Scientist: The target is putative 8-oxo-dGTP diphosphatase 1: MSTAPDGTVLAAGCVLWRRAPWGDQALEICLVHRPKYDDWSHPKGKLKRDEEPLTGALREVLEETGFTCVPGAALPTVHYTDGQGRPKRVEYWAAEAGEGRFTANEEVDRLLWLPPAAAHHRLTQPRDRQLVLALLDALHRT

The starting minibinder is: SVEESNKKITKLLNIQDKKLVKVEKYIERVEKEGGKGAKDKVAKAERTIIKIMRIFQNKIKKVLDKRNQ

Predicted starting complex, target first:
Amino acid sequence: MSTAPDGTVLAAGCVLWRRAPWGDQALEICLVHRPKYDDWSHPKGKLKRDEEPLTGALREVLEETGFTCVPGAALPTVHYTDGQGRPKRVEYWAAEAGEGRFTANEEVDRLLWLPPAAAHHRLTQPRDRQLVLALLDALHRT
Amino acid sequence: SVEESNKKITKLLNIQDKKLVKVEKYIERVEKEGGKGAKDKVAKAERTIIKIMRIFQNKIKKVLDKRNQ
Repeated sequence: MSTAPDGTVLAAGCVLWRRAPWGDQALEICLVHRPKYDDWSHPKGKLKRDEEPLTGALREVLEETGFTCVPGAALPTVHYTDGQGRPKRVEYWAAEAGEGRFTANEEVDRLLWLPPAAAHHRLTQPRDRQLVLALLDALHRT
Repeated sequence: SVEESNKKITKLLNIQDKKLVKVEKYIERVEKEGGKGAKDKVAKAERTIIKIMRIFQNKIKKVLDKRNQ
């Protein structure tokens, strides 16, 4: 259970990326499919009680995708109202994928690694598409 | 401005995706029809995909370079 005093649901996640073989500086972004909503999104989930947002983000990446990762820059926080009318606040980090193996689970049944343009198109929500731009900006600054 | 550069990057991503989809559909058609030279046509189209990705990566990089000036 992790809510702010005003009832806002607190969550964290990552824009998970990896180096791609098709070129120098090429990258792919990991998207997850949630069968409950039939949507494509970045890995994220609700924070546990007293859980630090970065810790929660890394935990959710491992749980949903099976990949370890190295976090980088913080990305803009996302605010929206969920399907039950609750305000939600999601903190995000850019994260480079390490080793891993995806196994379908209760939350996520499919996983795709896509170049940024394809990831941008595939993401269901405009708010998630904006995080692709934020990733590109963050990686450009390094 | 950040808003102006984000609009440019979004437009570039959309244009890139449309170009990639067109080439991918061409590959699907060639593979389904088969025939003489199909493997060469697919290989050439796959190289075109990589070229498109590199071109748009550079275009986006230039937009980001100007944002930070």

Colleague: All structures and binding effects here are predictions, so experiments might show something different.

Scientist: Is the binder's Ile50→Thr variant a stronger binder?

Colleague: Yes, it is predicted to be stronger, and it becomes the baseline. On helix 2, either side chain only grazes target Trp22, and binder Arg54 loses its hydrogen bond to that residue's backbone. These contacts don't explain the gain.

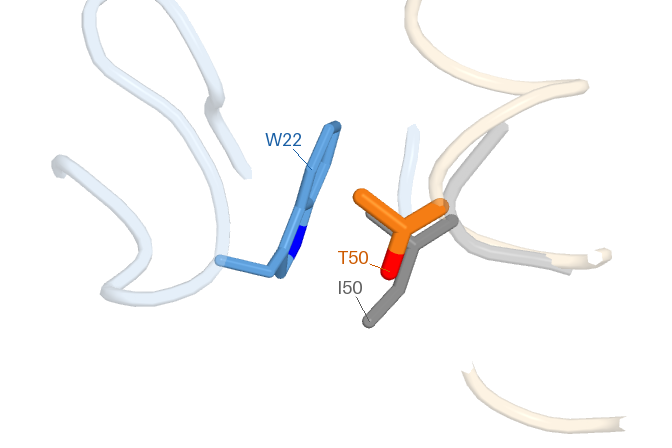
Ile50→Thr beside target Trp22, with the old side chain gray, the new one orange and target residues blue. Dashes in these pictures mark polar contacts in a single prediction; some don't hold up in repeat predictions, and the text doesn't count them.

Scientist: Would Thr50→Ala with Gln57→Ser be worth keeping?

Colleague: No, predicted binding declines sharply. Helix 2 loses its light touch on target Trp22, along with its packing and backbone hydrogen bond at target Gln25, and the binder shifts position. Shortening both side chains may leave that loop poorly held.

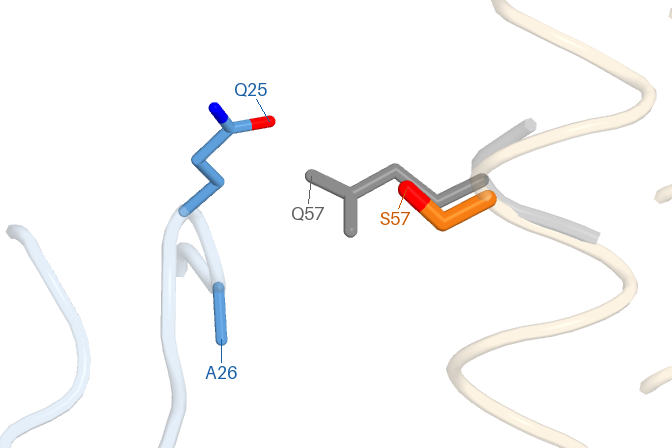
Gln57→Ser beside target Gln25 and Ala26.

Scientist: What impact do Leu13→Tyr and Asp65→Leu have together?

Colleague: Modelled binding strength decreases greatly. In the baseline, Leu13 on helix 1 nestles against target Pro116, Ala117, Histidine120 and Leu133, while Asp65 on helix 2 hydrogen-bonds to target His120's helical neighbour His140. The variant cannot be placed reliably. Tyrosine may be too bulky, and leucine cannot make that hydrogen bond, but either could be responsible.

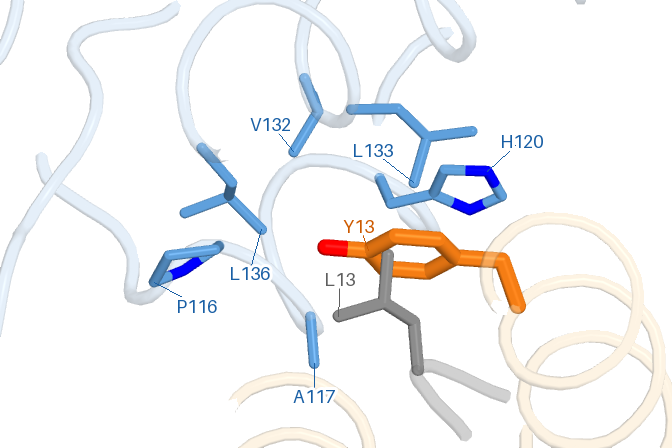
Leu13→Tyr among target Pro116, Ala117, His120, Val132, Leu133 and Leu136.

Scientist: Should Asp17→Tyr bind worse than the baseline?

Colleague: No, it is expected to bind better, so it carries forward. Aspartate on helix 1 rests against target Ala117 and His121; tyrosine keeps both and adds Ala118. Its ring probably covers this alanine-rich helical surface better than a short, charged side chain.

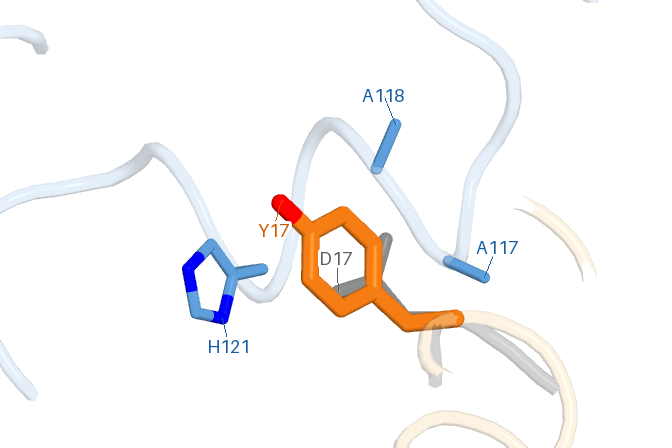
Asp17→Tyr beside target Ala117, Ala118 and His121.

Scientist: What's the binding outcome of Asp40→Glu?

Colleague: No meaningful shift is predicted, so Asp40 stays. Neither acid at this helix 2 position makes lasting contact with the target.

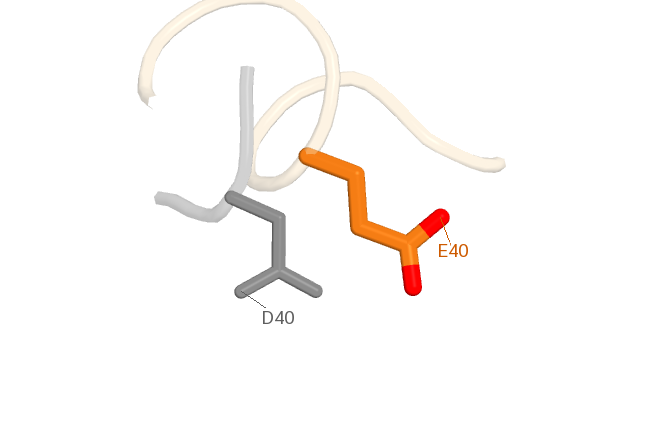
Asp40→Glu, with no target residue near enough to draw.

Scientist: Describe the change in affinity from Asn6→Ile.

Colleague: Predicted affinity falls steeply. Asn6 on helix 1 lies against target Leu133, but with isoleucine the binder's placement becomes uncertain. A hydrophobic side chain would seem a natural partner for leucine, so that contact doesn't explain the loss.

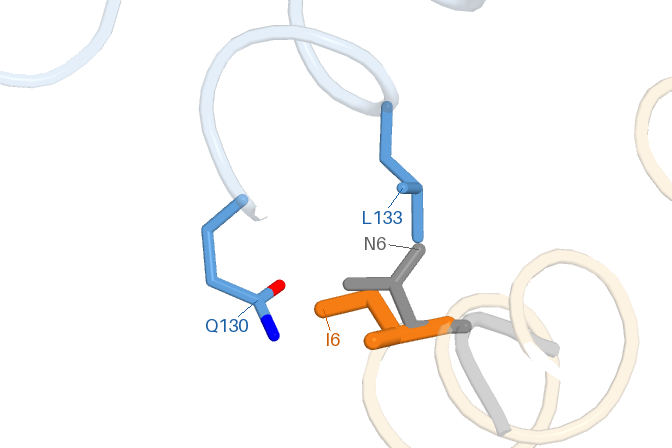
Asn6→Ile beside target Gln130 and Leu133.

Scientist: Does Gln57→Ser alone make a stronger binder?

Colleague: No, it is predicted to bind about as well, and Gln57 stays. Serine gives up the packing and hydrogen bond at target Gln25, so those appear dispensable. The earlier paired loss may reflect Thr50→Ala or the combination, though the baseline has since changed.

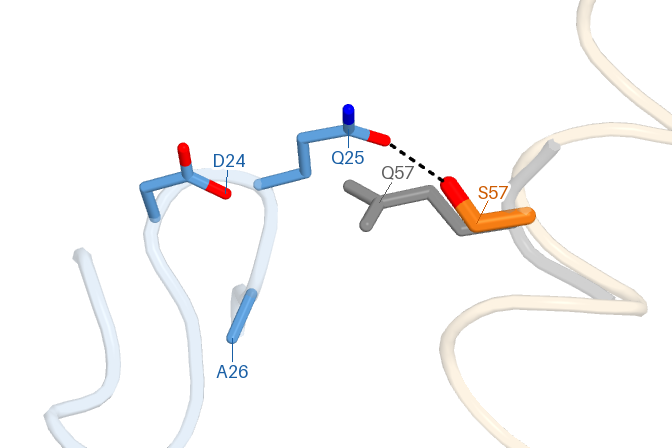
Gln57→Ser beside target Asp24, Gln25 and Ala26.

Scientist: Would Leu13→Glu with Tyr17→Glu be worth adopting?

Colleague: No, computed binding declines severely. The baseline's two residues together cover target Pro116, Ala117, Ala118, His120 and His121, whereas the variant finds no dependable arrangement. Burying two charges against this largely nonpolar patch is probably costly.

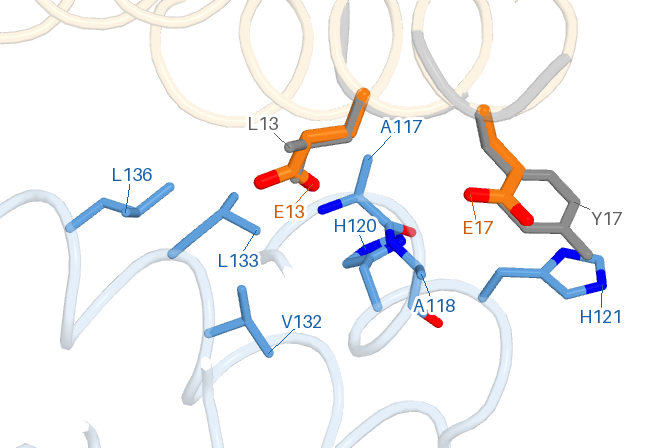
Leu13→Glu and Tyr17→Glu overlaid on the baseline's pose, near target residues including Ala117, His120, His121 and Leu133.

Scientist: Identify the impact of Ile9→Leu with Tyr17→Gln.

Colleague: Predicted binding strength is essentially unaffected, and the baseline stands. On helix 1, Leu9 meets target Leu133 as isoleucine does. Gln17 keeps tyrosine's partners and adds a hydrogen bond to the backbone of target Ala118, while binder Leu13 loses target Pro116. Gains and losses may cancel.

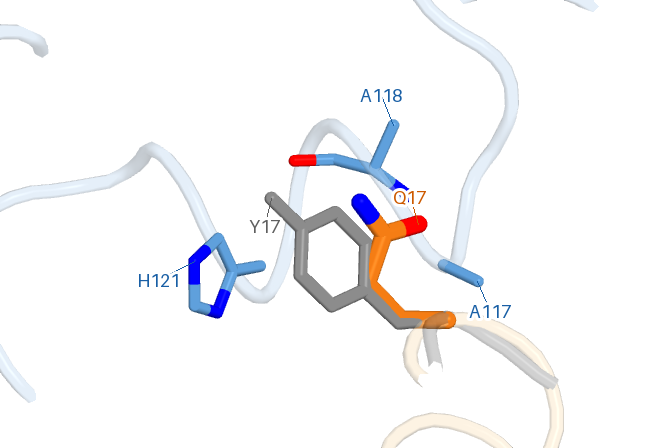
Tyr17→Gln beside target Ala117, Ala118 and His121.

Scientist: Should we expect Gln57→Arg to bind worse?

Colleague: No, it is expected to bind about the same, and it isn't kept. Arginine only skims target Asp24 and Gln25, forfeiting glutamine's hydrogen bond, and binder Met53 loses contact with target Trp22. Again, that bond seems to matter little.

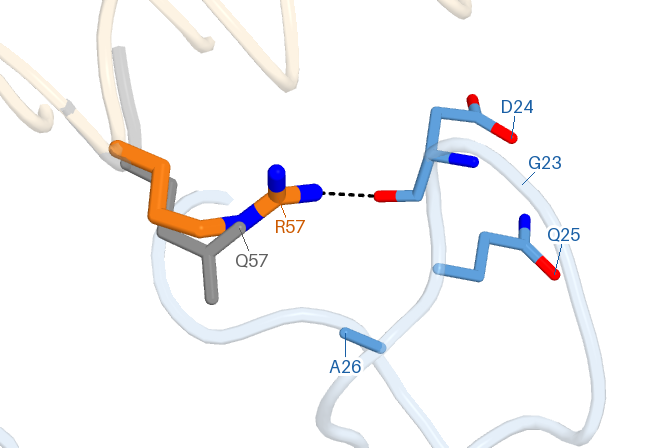
Gln57→Arg beside target Gly23, Asp24, Gln25 and Ala26.

Scientist: What's the outcome of Lys61→Thr?

Colleague: No real shift in modelled binding, so Lys61 remains. Both side chains merely brush target His140 from helix 2, suggesting a peripheral position.

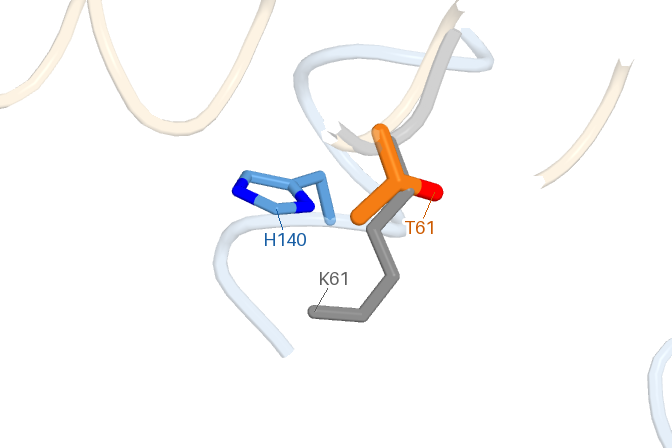
Lys61→Thr beside target His140.

Scientist: How does affinity change with Gln16→Glu and Asn68→His?

Colleague: Predicted affinity rises, and both join the baseline. Glu16 on helix 1 sits against target Ala117, as glutamine does. Near the end of helix 2, His68 preserves asparagine's hydrogen bond to target Arg141 and also packs against it. A ring lying against arginine could plausibly help, but neither mutation can take the credit alone.

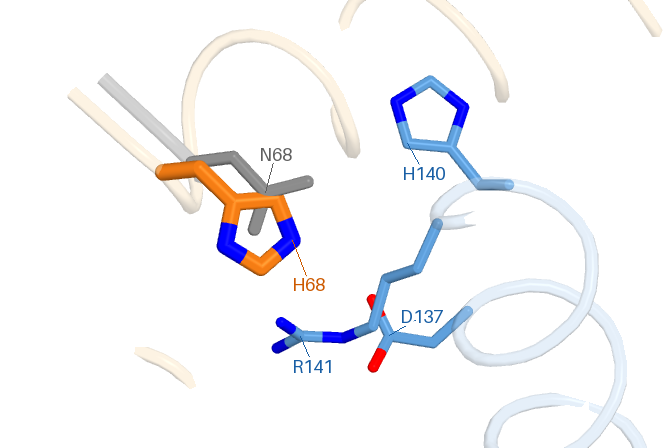
Asn68→His beside target Asp137, His140 and Arg141.

Scientist: Is the variant with Leu20→Ile and Arg67→Leu stronger?

Colleague: No, predicted binding is about equal, so neither carries forward. Position 20 on helix 1 loses a faint contact with target Ala117. On helix 2, Arg67's salt bridge to target Asp137 gives way to a glancing touch. The bridge may add little, as is common when water competes for the charges.

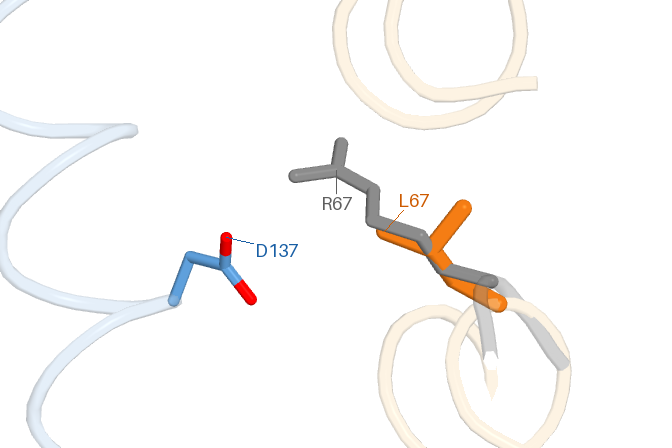
Arg67→Leu beside target Asp137.

Scientist: Would Thr10→Tyr with Lys61→Arg be worth keeping?

Colleague: No, predicted binding declines. Thr10 on helix 1 hardly reaches target His120 and Leu133, while tyrosine presses against both. Arg61 grazes target His140 as lysine does, and binder Tyr17 gains a hydrogen bond to target His121. The added contacts leave the decline unexplained.

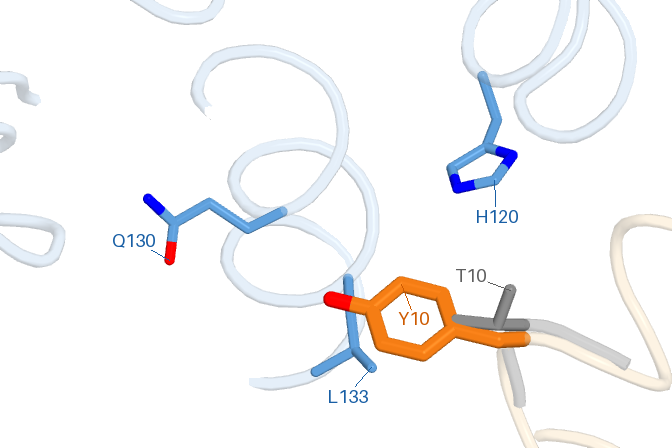
Thr10→Tyr beside target His120, Gln130 and Leu133.

Scientist: What impact does Lys51→Arg have?

Colleague: Computed binding strength is about unchanged, and Lys51 stays. The swap preserves the charge at a helix 2 position where neither residue consistently meets the target.

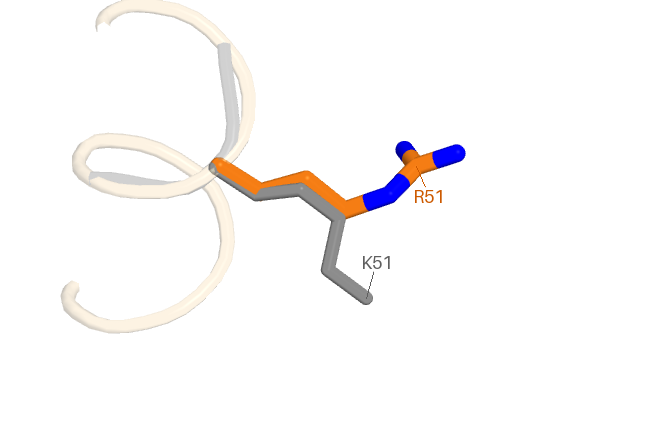
Lys51→Arg, with no target residue close enough to show.

Scientist: Should Asn6→Trp with Tyr17→Leu bind worse than the baseline?

Colleague: Yes, it is predicted to be far worse. Trp6 keeps target Leu133 and adds Gln130 and Ala134, while Leu17 retains tyrosine's partners. However, binder Leu64 loses target Leu136, and binder His68 loses its hydrogen bond to target Arg141. Since isoleucine also fares badly at position 6, losing asparagine may be the problem, though Leu17 could contribute.

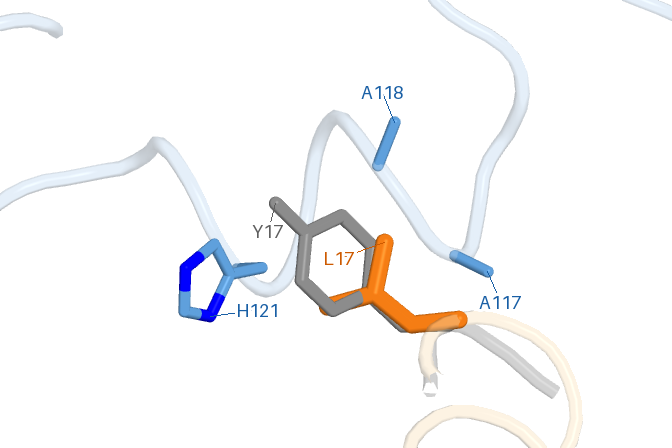
Tyr17→Leu beside target Ala117, Ala118 and His121.

Scientist: Which design is best overall?

Colleague: The one carrying Gln16→Glu, Asp17→Tyr, Ile50→Thr and Asn68→His. It is predicted to bind far better than the start, with a confidently modelled interface. Its sequence is: SVEESNKKITKLLNIEYKKLVKVEKYIERVEKEGGKGAKDKVAKAERTITKIMRIFQNKIKKVLDKRHQ

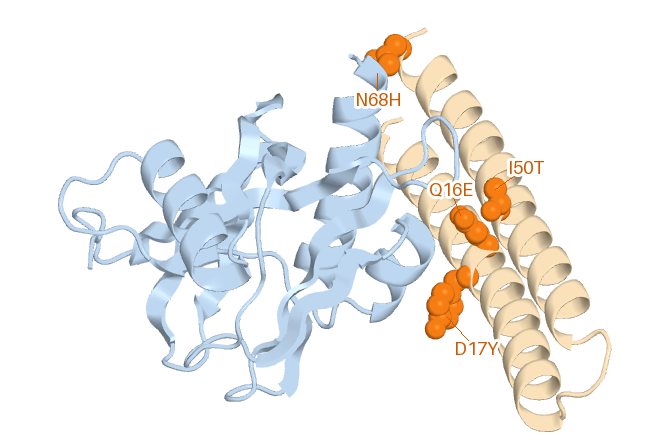
The final complex, with the target pale blue, the binder pale orange and side chains that differ from the start as orange spheres.

Scientist: What does this target want from a binder?

Colleague: On binder helix 1, the predictions favor Asn6 and an aliphatic residue at position 9 against target Leu133, and Leu13 against target Pro116, Ala117 and His120. At position 17, tyrosine beats aspartate over target Ala117, Ala118 and His121; glutamine also serves, alongside Leu9.

On helix 2, the favored design sets Thr50 and Met53 against target Trp22, and hydrophobic Leu64 against target Leu136, Asp137 and His140, although Met53 and Leu64 are never varied. Polar Asp65 and His68 hydrogen-bond to target His140 and Arg141, with His68 favored together with Glu16. The bonds from binder Gln57 and Arg67 appear optional.

The predictions argue against isoleucine at binder position 6. From paired mutations only, they also caution against tryptophan there, tyrosine at 10 or 13, glutamate at 13 and 17, alanine at 50 and leucine at 65.